# Designing a minibinder against a bacterial selenoprotein B

A surface that mixes hydrocarbon with charge poses a double problem: a partner must cover the nonpolar patches without stranding polar groups away from water. This site on a bacterial selenoprotein B, of the glycine/betaine/sarcosine/D-proline reductase family, combined a leucine-rich strand with helices and loops bearing both acidic and basic side chains. All structures here were modelled, and every effect on binding is a prediction from computation, not a measurement.

Target sequence: MDFTAIEKEFIRQKVLPDFDWTRFDQPTHPVPLKKPVQQCRVALVTTSGAYLREKQQPFTTKSPTGDDSFRIIPNETPIEAIALAHPGYNTRRALQDLDCVFPLSLLNRLQRHEEIGATAPRHFSFMGFIPQTERLLADIAPQVGVELQRDQVDLALLVPS

Starting binder, 89 residues: MLTANIALFVLFTNRRTFDGHQVIRLRARGRDEGEEPETVEALISIREGTVSFFRPDDTLERMPVEDFFRLYVPDPDSFNRSFLVPVDR

Here is the predicted structure of the unmutated complex.
């Protein structure tokens, strides 16, 4: 379970002694993949607030109850057609380097290098401020799971923002 | 946002396990003392202790983390963490 103790100490001692590991101190417990990543279809699931600039409503960023909706972004979407609505980071700067929050270009680049088997046809974007999680857990996240299964996605790349 | 990230993990993993390869993305600048040090986008696999990175001509290279940081200076503000998680079928 506690992979981070060994790997954190390696990075701290050998590479980045002042690195703030609190950003990476979450439990990871690898269950073996059923097949190599190089054979897997991968979809993005992000809390970036990404949406289609001209075709979708922006997320609600200023409500105290948050926004538990999601947006579907087709894989072929040009980067310039993507906008960001998010209260927790500098969205103007992130638009200049979208892979930081919505790594669509990186994922397709990994496919070209055969590091993954395929990119999924659709990717899923949340805004990420959801203080009441009951609907997310009972209804909305299962909906995303069904769509991922429909697209025959093997792996979700979860990108928190 | 922390709450949503936890809920997404619960949805796509069982509660006792997180089945994913933790991958850190960063940008790094070559330690070359020349005029224009190379800047690369790199992926660190924590489990494997390796870095995969793209050179300017789009070739993908891979090396141990220790060797990479002998050659490159990371930008700590560019660090991003992501997780590959199996979809339940």
């Amino acid at each position: 379970m506690d992979f981070t103790a060994i790997e954190k100490e390696f990075i701290r001692q050998k590479v980045l002694p002042d690195f703030d590991w609190t950003r990476f101190d979450q439990p990871t417990h690898p269950v073996p993949l059923k097949k190599p990543v190089q054979q897997c279809r991968v979809a993005l699931v992000t809390t970036s607030g990404a949406y289609l600039r001209e075709k979708q409503q922006p997320f609600t960023t200023k409500s105290p109850t948050g926004d538990d909706s999601f947006r579907i972004i087709p894989n072929e979407t040009p980067i310039e057609a993507i906008a960001l609505a998010h209260p927790g980071y500098n969205t103007r700067r992130a638009l200049q380097d979208l892979d930081c929050v919505f790594p669509l270009s990186l994922l397709n680049r990994l496919q070209r290098h055969e590091e993954i088997g395929a990119t999924a046809p659709r990717h899923f974007s949340f805004m990420g401020f959801i203080p009441q999680t009951e609907r997310l857990l009972a209804d909305i996240a299962p909906q995303v799971g069904v769509e991922l299964q429909r697209d025959q996605v093997d792996l979700a790349l979860l990108v928190p923002s | 946002m922390l709450t949503a990230n936890i809920a997404l993990f619960v949805l796509f993993t069982n509660r006792r396990t997180f089945d994913g390869h933790q991958v850190i993305r960063l940008r790094a600048r070559g330690r070359d003392e020349g005029e224009e040090p190379e800047t690369v986008e790199a992926l660190i696999s924590i489990r494997e202790g390796t870095v995969s990175f793209f050179r300017p001509d789009d070739t993908l290279e891979r090396m141990p983390v220790e060797d990479f940081f002998r050659l490159y200076v990371p930008d700590p503000d560019s660090f991003n963490r992501s997780f590959l998680v199996p979809v339940d079928r």

Each trial made one mutation in the incumbent, the best design so far, and was judged against it.

## Trial 1: V87Q

Glutamine replaced the binder's Val87, which lay against the target's Leu148, Val153, Asp154 and Leu155 and formed backbone hydrogen bonding with Asp154. The predicted effect was strongly negative. No reliable pose emerged, perhaps because a long, polar amide suited this largely nonpolar niche poorly.

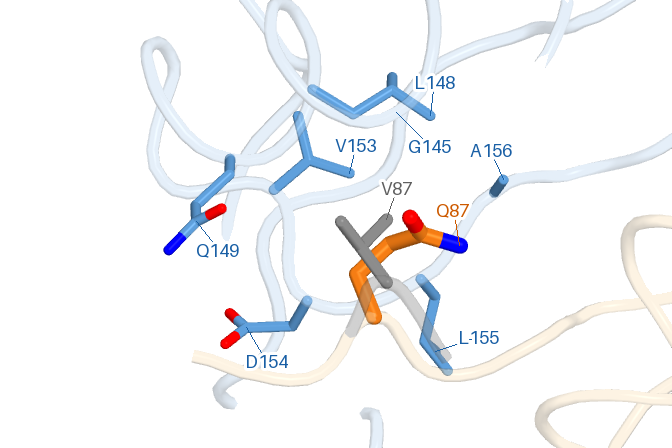
V87Q near target Leu148, Val153 and Leu155, with the old side chain gray, the new one orange and target residues blue. Throughout, dashed lines are the polar contacts of just the one model drawn; the description keeps to bonds found in a majority of the models.

## Trial 2: V87T

The same valine, beside the target's Leu148 and Leu155, became threonine. This too had a large negative predicted effect, and the binder's placement was uncertain. Threonine keeps valine's branched shape but exchanges a methyl for a hydroxyl, so the two trials together suggested that polarity was the difficulty.

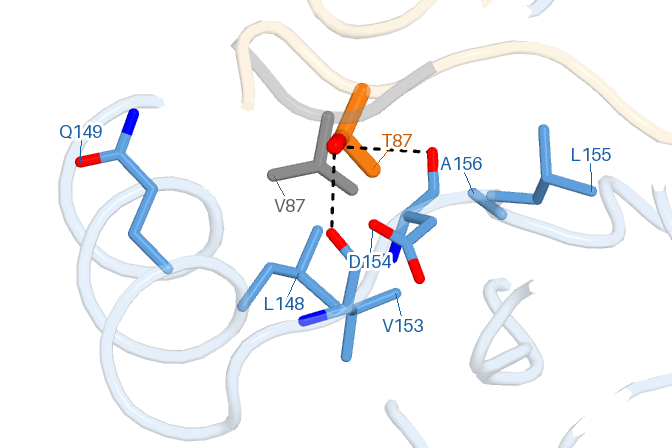
V87T among target Leu148, Val153, Asp154 and Leu155.

## Trial 3: D19Y

Binder Asp19, a loop residue that only grazed the target's His29, Pro30 and Val31, was changed to tyrosine. The predicted effect was sharply negative, with no dependable model of the complex. Such faint original contacts did not explain so large a loss.

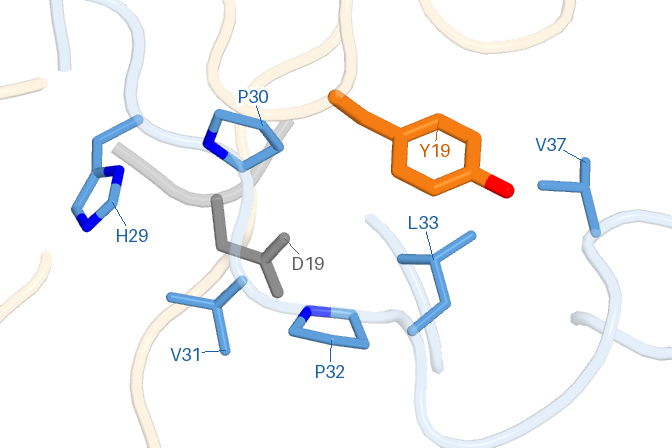
D19Y overlaid on the incumbent's pose, near target His29, Pro30 and Val31.

## Trial 4: D58V

Valine took the place of binder Asp58, which formed salt bridges with the target's Arg109 and Arg112 and hydrogen-bonded through its backbone to His113. The mutation had a heavily negative predicted effect. The pose became uncertain, plausibly because the arginines had lost their counter-charge.

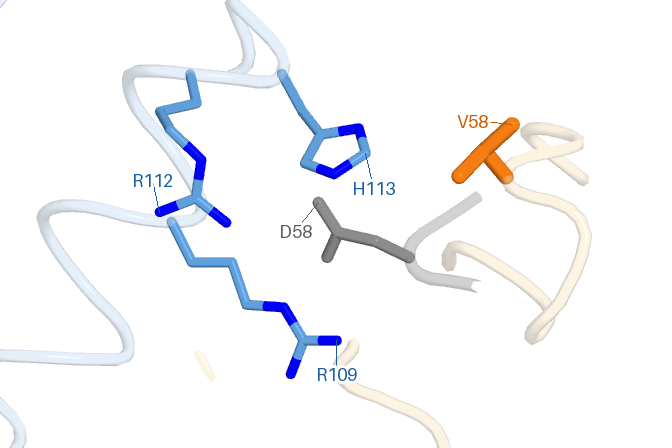
D58V overlaid on the incumbent's pose, facing target Arg109, Arg112 and His113.

## Trial 5: A4Y

Ala4, in the binder's first helix, had no persistent contact with the target and was enlarged to tyrosine. The predicted effect was negative. The ring found no steady partner either, so the contacts left the decline unexplained.

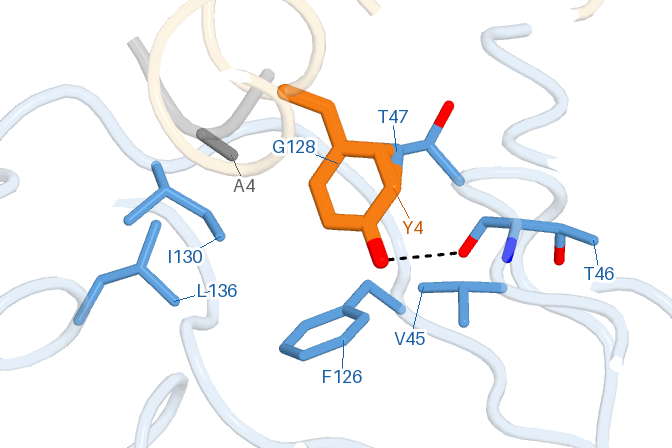
A4Y near target Phe126, Gly128 and Ile130.

## Trial 6: L43H

On the binder's second strand, Leu43 rested on the target's helical Leu106 and Leu110 before becoming histidine. A large negative effect was predicted, and no trustworthy pose remained. A flat, polar imidazole was probably a poor substitute for leucine against this hydrocarbon patch.

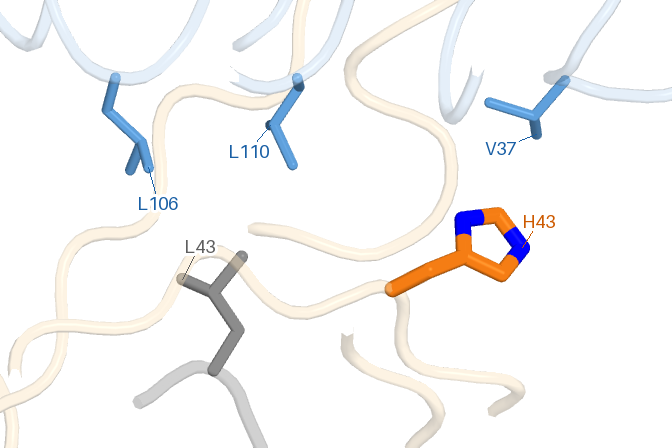
L43H overlaid on the incumbent's pose, beside target Leu106 and Leu110.

## Trial 7: R27E

Arg27, on the binder's first strand, formed a salt bridge with the target's Asp97. Glutamate reversed its charge. The predicted effect was positive, and the variant became the incumbent.

Glu27 now lay near Asp97, an apparently unfavorable pairing of like charges. However, the pose shifted, and binder Glu41 gained packing against target Leu106. The benefit may have come from this reseating, since the local electrostatics did not account for it. Exposed salt bridges often contribute little, because water already solvates both partners well.

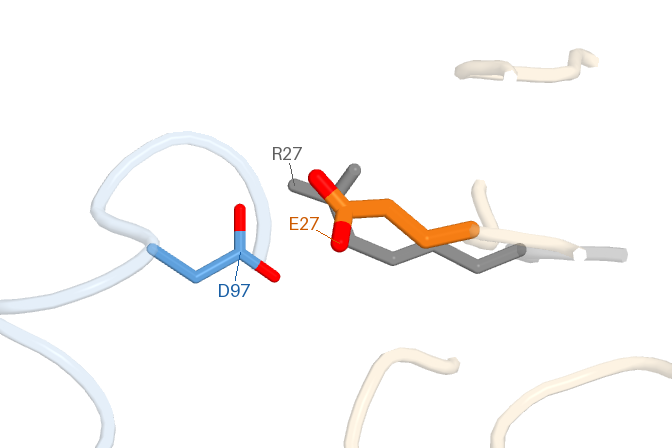
R27E beside target Asp97.

## Trial 8: A4V

In the new incumbent, binder Ala4 touched the target's Gly128. It was replaced with valine, and the predicted effect was strongly negative.

Val4 reached target Phe129 and Ile130 as well, while the pose moved and contacts appeared elsewhere, including binder Phe18 with target Leu33. More contact did not mean a better design. Both larger residues tried here fared worse than alanine, hinting at limited room or, for valine, a weaker preference for helices.

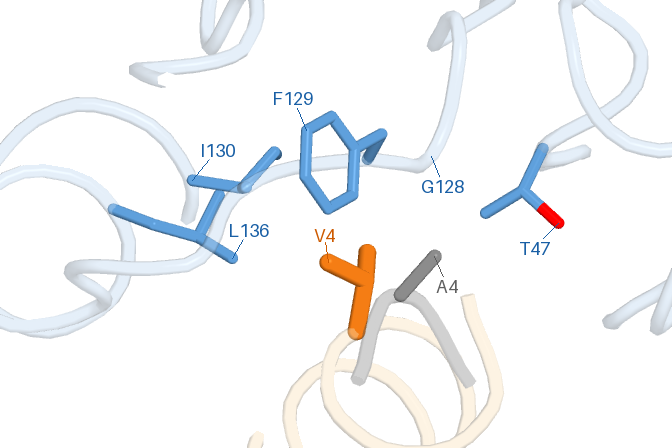
A4V next to target Gly128, Phe129 and Ile130.

## Trial 9: N80H

Histidine was substituted for Asn80, which hydrogen-bonded from the binder's sixth strand to the backbone of target Cys100 and Pro160. The result was a markedly negative predicted effect.

His80 merely brushed Cys100. The binder shifted, and its Asp58 lost a hydrogen bond to target His113. The ring probably could not reproduce the geometry of asparagine's compact amide.

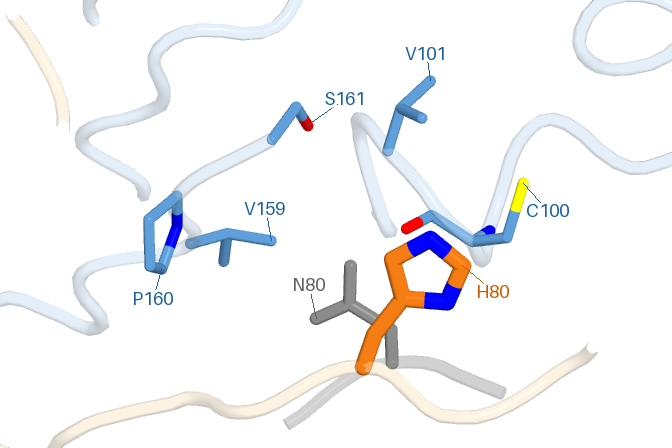
N80H near target Cys100 and Pro160.

## Trial 10: F54D

Phe54, on the binder's third strand, lay against the target's Arg109, Leu110 and His113 and was mutated to aspartate. The predicted effect was severely negative, leaving no credible pose. Although a carboxylate might have attracted Arg109, it presumably could not replace the ring's broad packing surface.

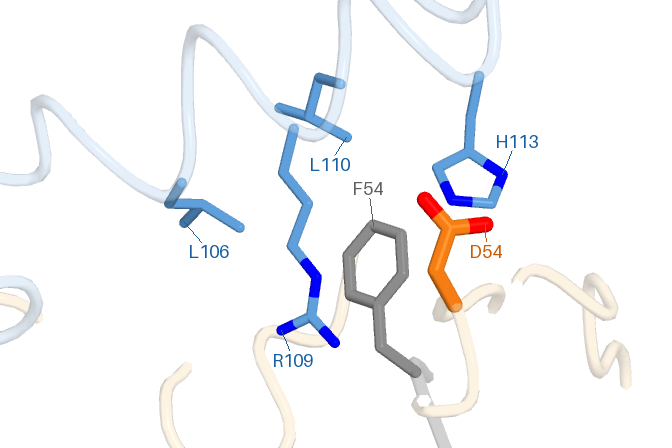
F54D overlaid on the incumbent's pose, near target Arg109, Leu110 and His113.

## Trial 11: L11F

Leu11, in the binder's first helix, touched the target's Ala141 and was exchanged for phenylalanine. The mutation had a positive predicted effect and joined R27E in the incumbent.

Phe11 covered both Ala141 and Pro142. Binder Ala7, Phe12 and Phe18 gained contacts with target Leu137, Leu148 and Leu33, respectively, although binder Phe83 lost touch with target Pro160. Aromatic faces pack well on proline, and the wider ring may have helped seat the whole helix.

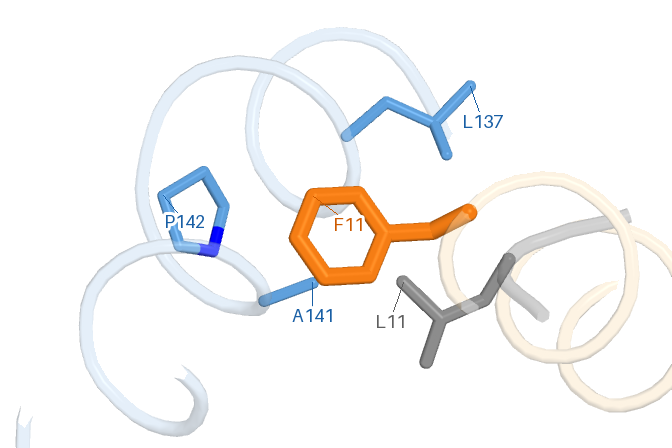
L11F alongside target Leu137, Ala141 and Pro142.

## Trial 12: E41F

Phenylalanine replaced Glu41 on the binder's second strand. The glutamate had touched target Leu106 and the like-charged Asp99 while forming a salt bridge with Arg109. The predicted effect was negative and large.

Phe41 retained the packing but could not pair with Arg109 as an anion. Binder Arg25 also lost contact with target Asp99 and Leu106, and binder Asp75 lost its salt bridge to target Arg93. These losses apparently outweighed any relief of repulsion.

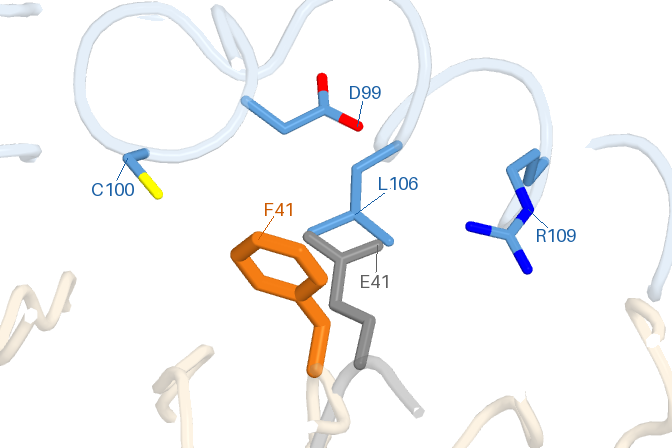
E41F among target Asp99, Leu106 and Arg109.

## Trial 13: S45L

Ser45, on the same binder strand, made no lasting target contact and became leucine. A strongly negative effect was predicted.

Leu45 just reached target Val37 and Gln38. The pose shifted, creating some contacts but separating binder Phe18 from target Leu33 and binder Leu43 from target Leu106. The added bulk may have disturbed established packing for little local return.

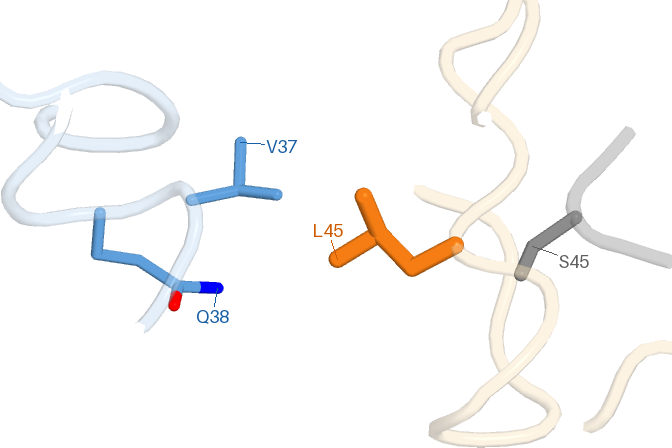
S45L near target Val37 and Gln38, with the earlier binder overlaid on the new pose.

## Trial 14: F54S

Binder Phe54, now resting on the target's Arg109 and His113, was reduced to serine. The predicted effect was again steeply negative, and the complex could not be placed reliably. Since a neutral residue fared poorly just as aspartate had, loss of the large nonpolar ring was the likely common cause.

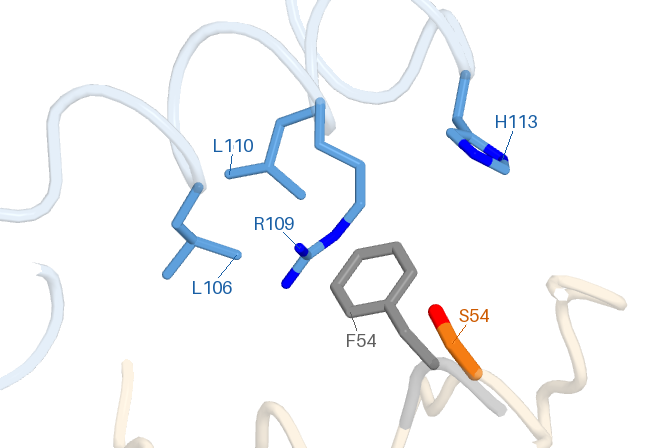
F54S near target Arg109 and His113.

## Trial 15: R81Q

Glutamine replaced Arg81, on the binder's sixth strand, where it had only skimmed the target's Pro160. The predicted effect proved strongly negative.

Gln81 packed against target Phe19, and binder Ser52 gained a hydrogen bond to target Glu115, but binder Arg25 and Leu43 both left target Leu106. That uncovering may have mattered, though the arginine's own contacts offered no explanation.

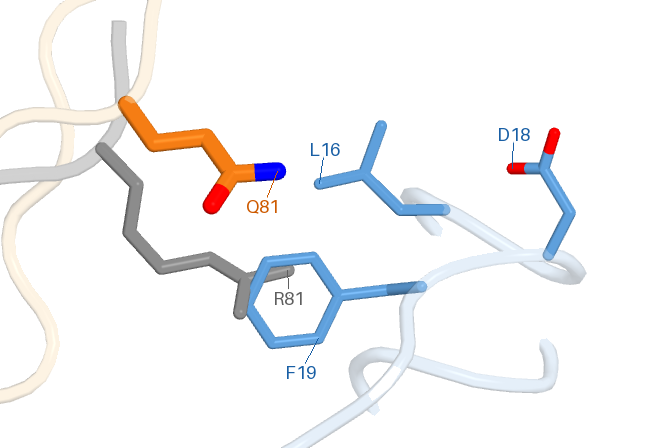
R81Q near target Leu16, Asp18 and Phe19.

## Trial 16: T17L

In a binder loop, Thr17 hydrogen-bonded to the target's Thr28 and paired backbones with Val31. Changing it to leucine had a large negative predicted effect.

Leu17 kept only a glancing contact with Val31. The pose shifted, bringing the binder's first helix against target Phe19 and Trp21 and drawing binder Arg25 away from target Asp99 and Leu106. Threonine's hydroxyl had probably helped hold the loop in register.

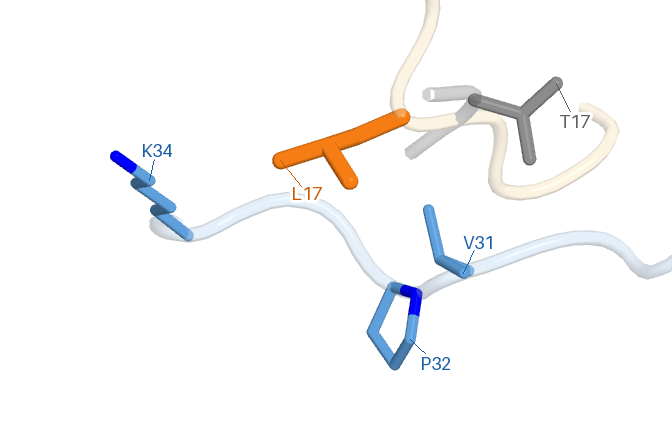
T17L near target Val31, Pro32 and Lys34, with the earlier binder overlaid on the new pose.

## Trial 17: F11A

Binder Phe11, lying across the target's Ala141 and Pro142, was trimmed to alanine. The predicted effect was strongly negative.

Ala11 scarcely reached target Leu137 and Ala141, and despite some new packing elsewhere, the salt bridge from binder Asp75 to target Arg93 disappeared. Both leucine and alanine fared worse than phenylalanine, consistent with a need for enough nonpolar surface to reach Pro142.

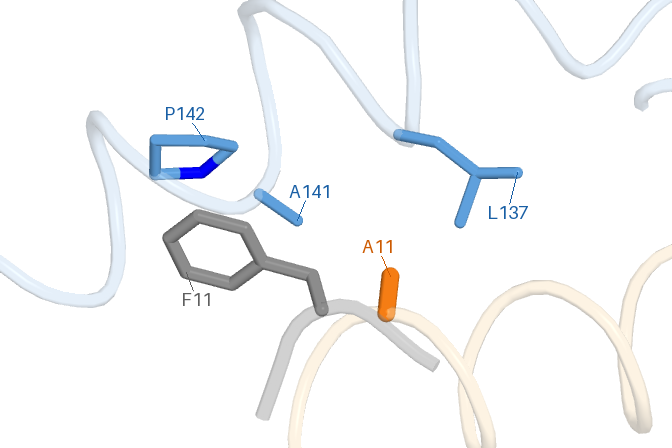
F11A near target Leu137, Ala141 and Pro142.

## The resulting design

The best design carried R27E and L11F. Its interface was modelled with confidence, and the combined predicted effect relative to the start was strongly positive.

Final binder: MLTANIALFVFFTNRRTFDGHQVIRLEARGRDEGEEPETVEALISIREGTVSFFRPDDTLERMPVEDFFRLYVPDPDSFNRSFLVPVDR

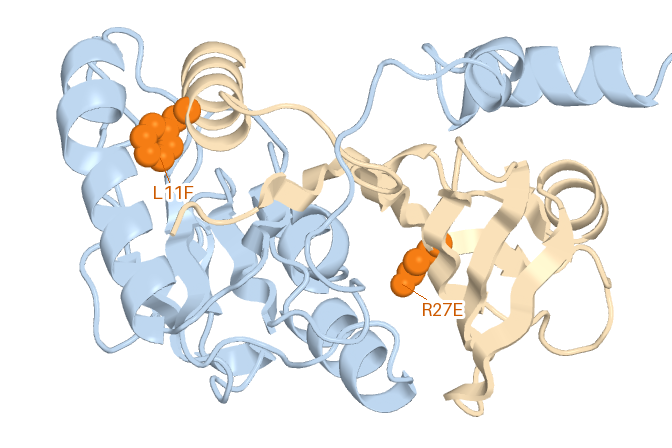
The final complex, with the target pale blue, the binder pale orange and the mutated Phe11 and Glu27 side chains as orange spheres.

## What the predictions favored

The binder's Phe83, Val85 and Val87 paired backbones with the target's Leu158, Ala156 and Asp154. Around this strand pairing, the predictions favored nonpolar binder side chains: valine at 87 beside target Leu148 and Leu155, leucine at 43 against Leu106 and Leu110, and phenylalanine both at 54 against Arg109 and His113 and at 11 over Ala141 and Pro142.

The favored polar residues mostly had specific partners. Binder Asp58 met target Arg109 and Arg112, and binder Glu41 also met Arg109. The binder's Asn80 amide engaged the backbone of target Cys100 and Pro160, and its Thr17 bonded to target Thr28. At binder position 27, glutamate was preferred to arginine despite the nearby target Asp97.

The predictions argued against putting polar groups on the nonpolar patches, shrinking the phenylalanines at 11 and 54, stripping away the acids that faced arginines, or adding bulk at binder positions 4, 19 and 45. Even a lightly engaged residue such as binder Arg81 was better retained, so sparse contact alone did not mark a position as free to change.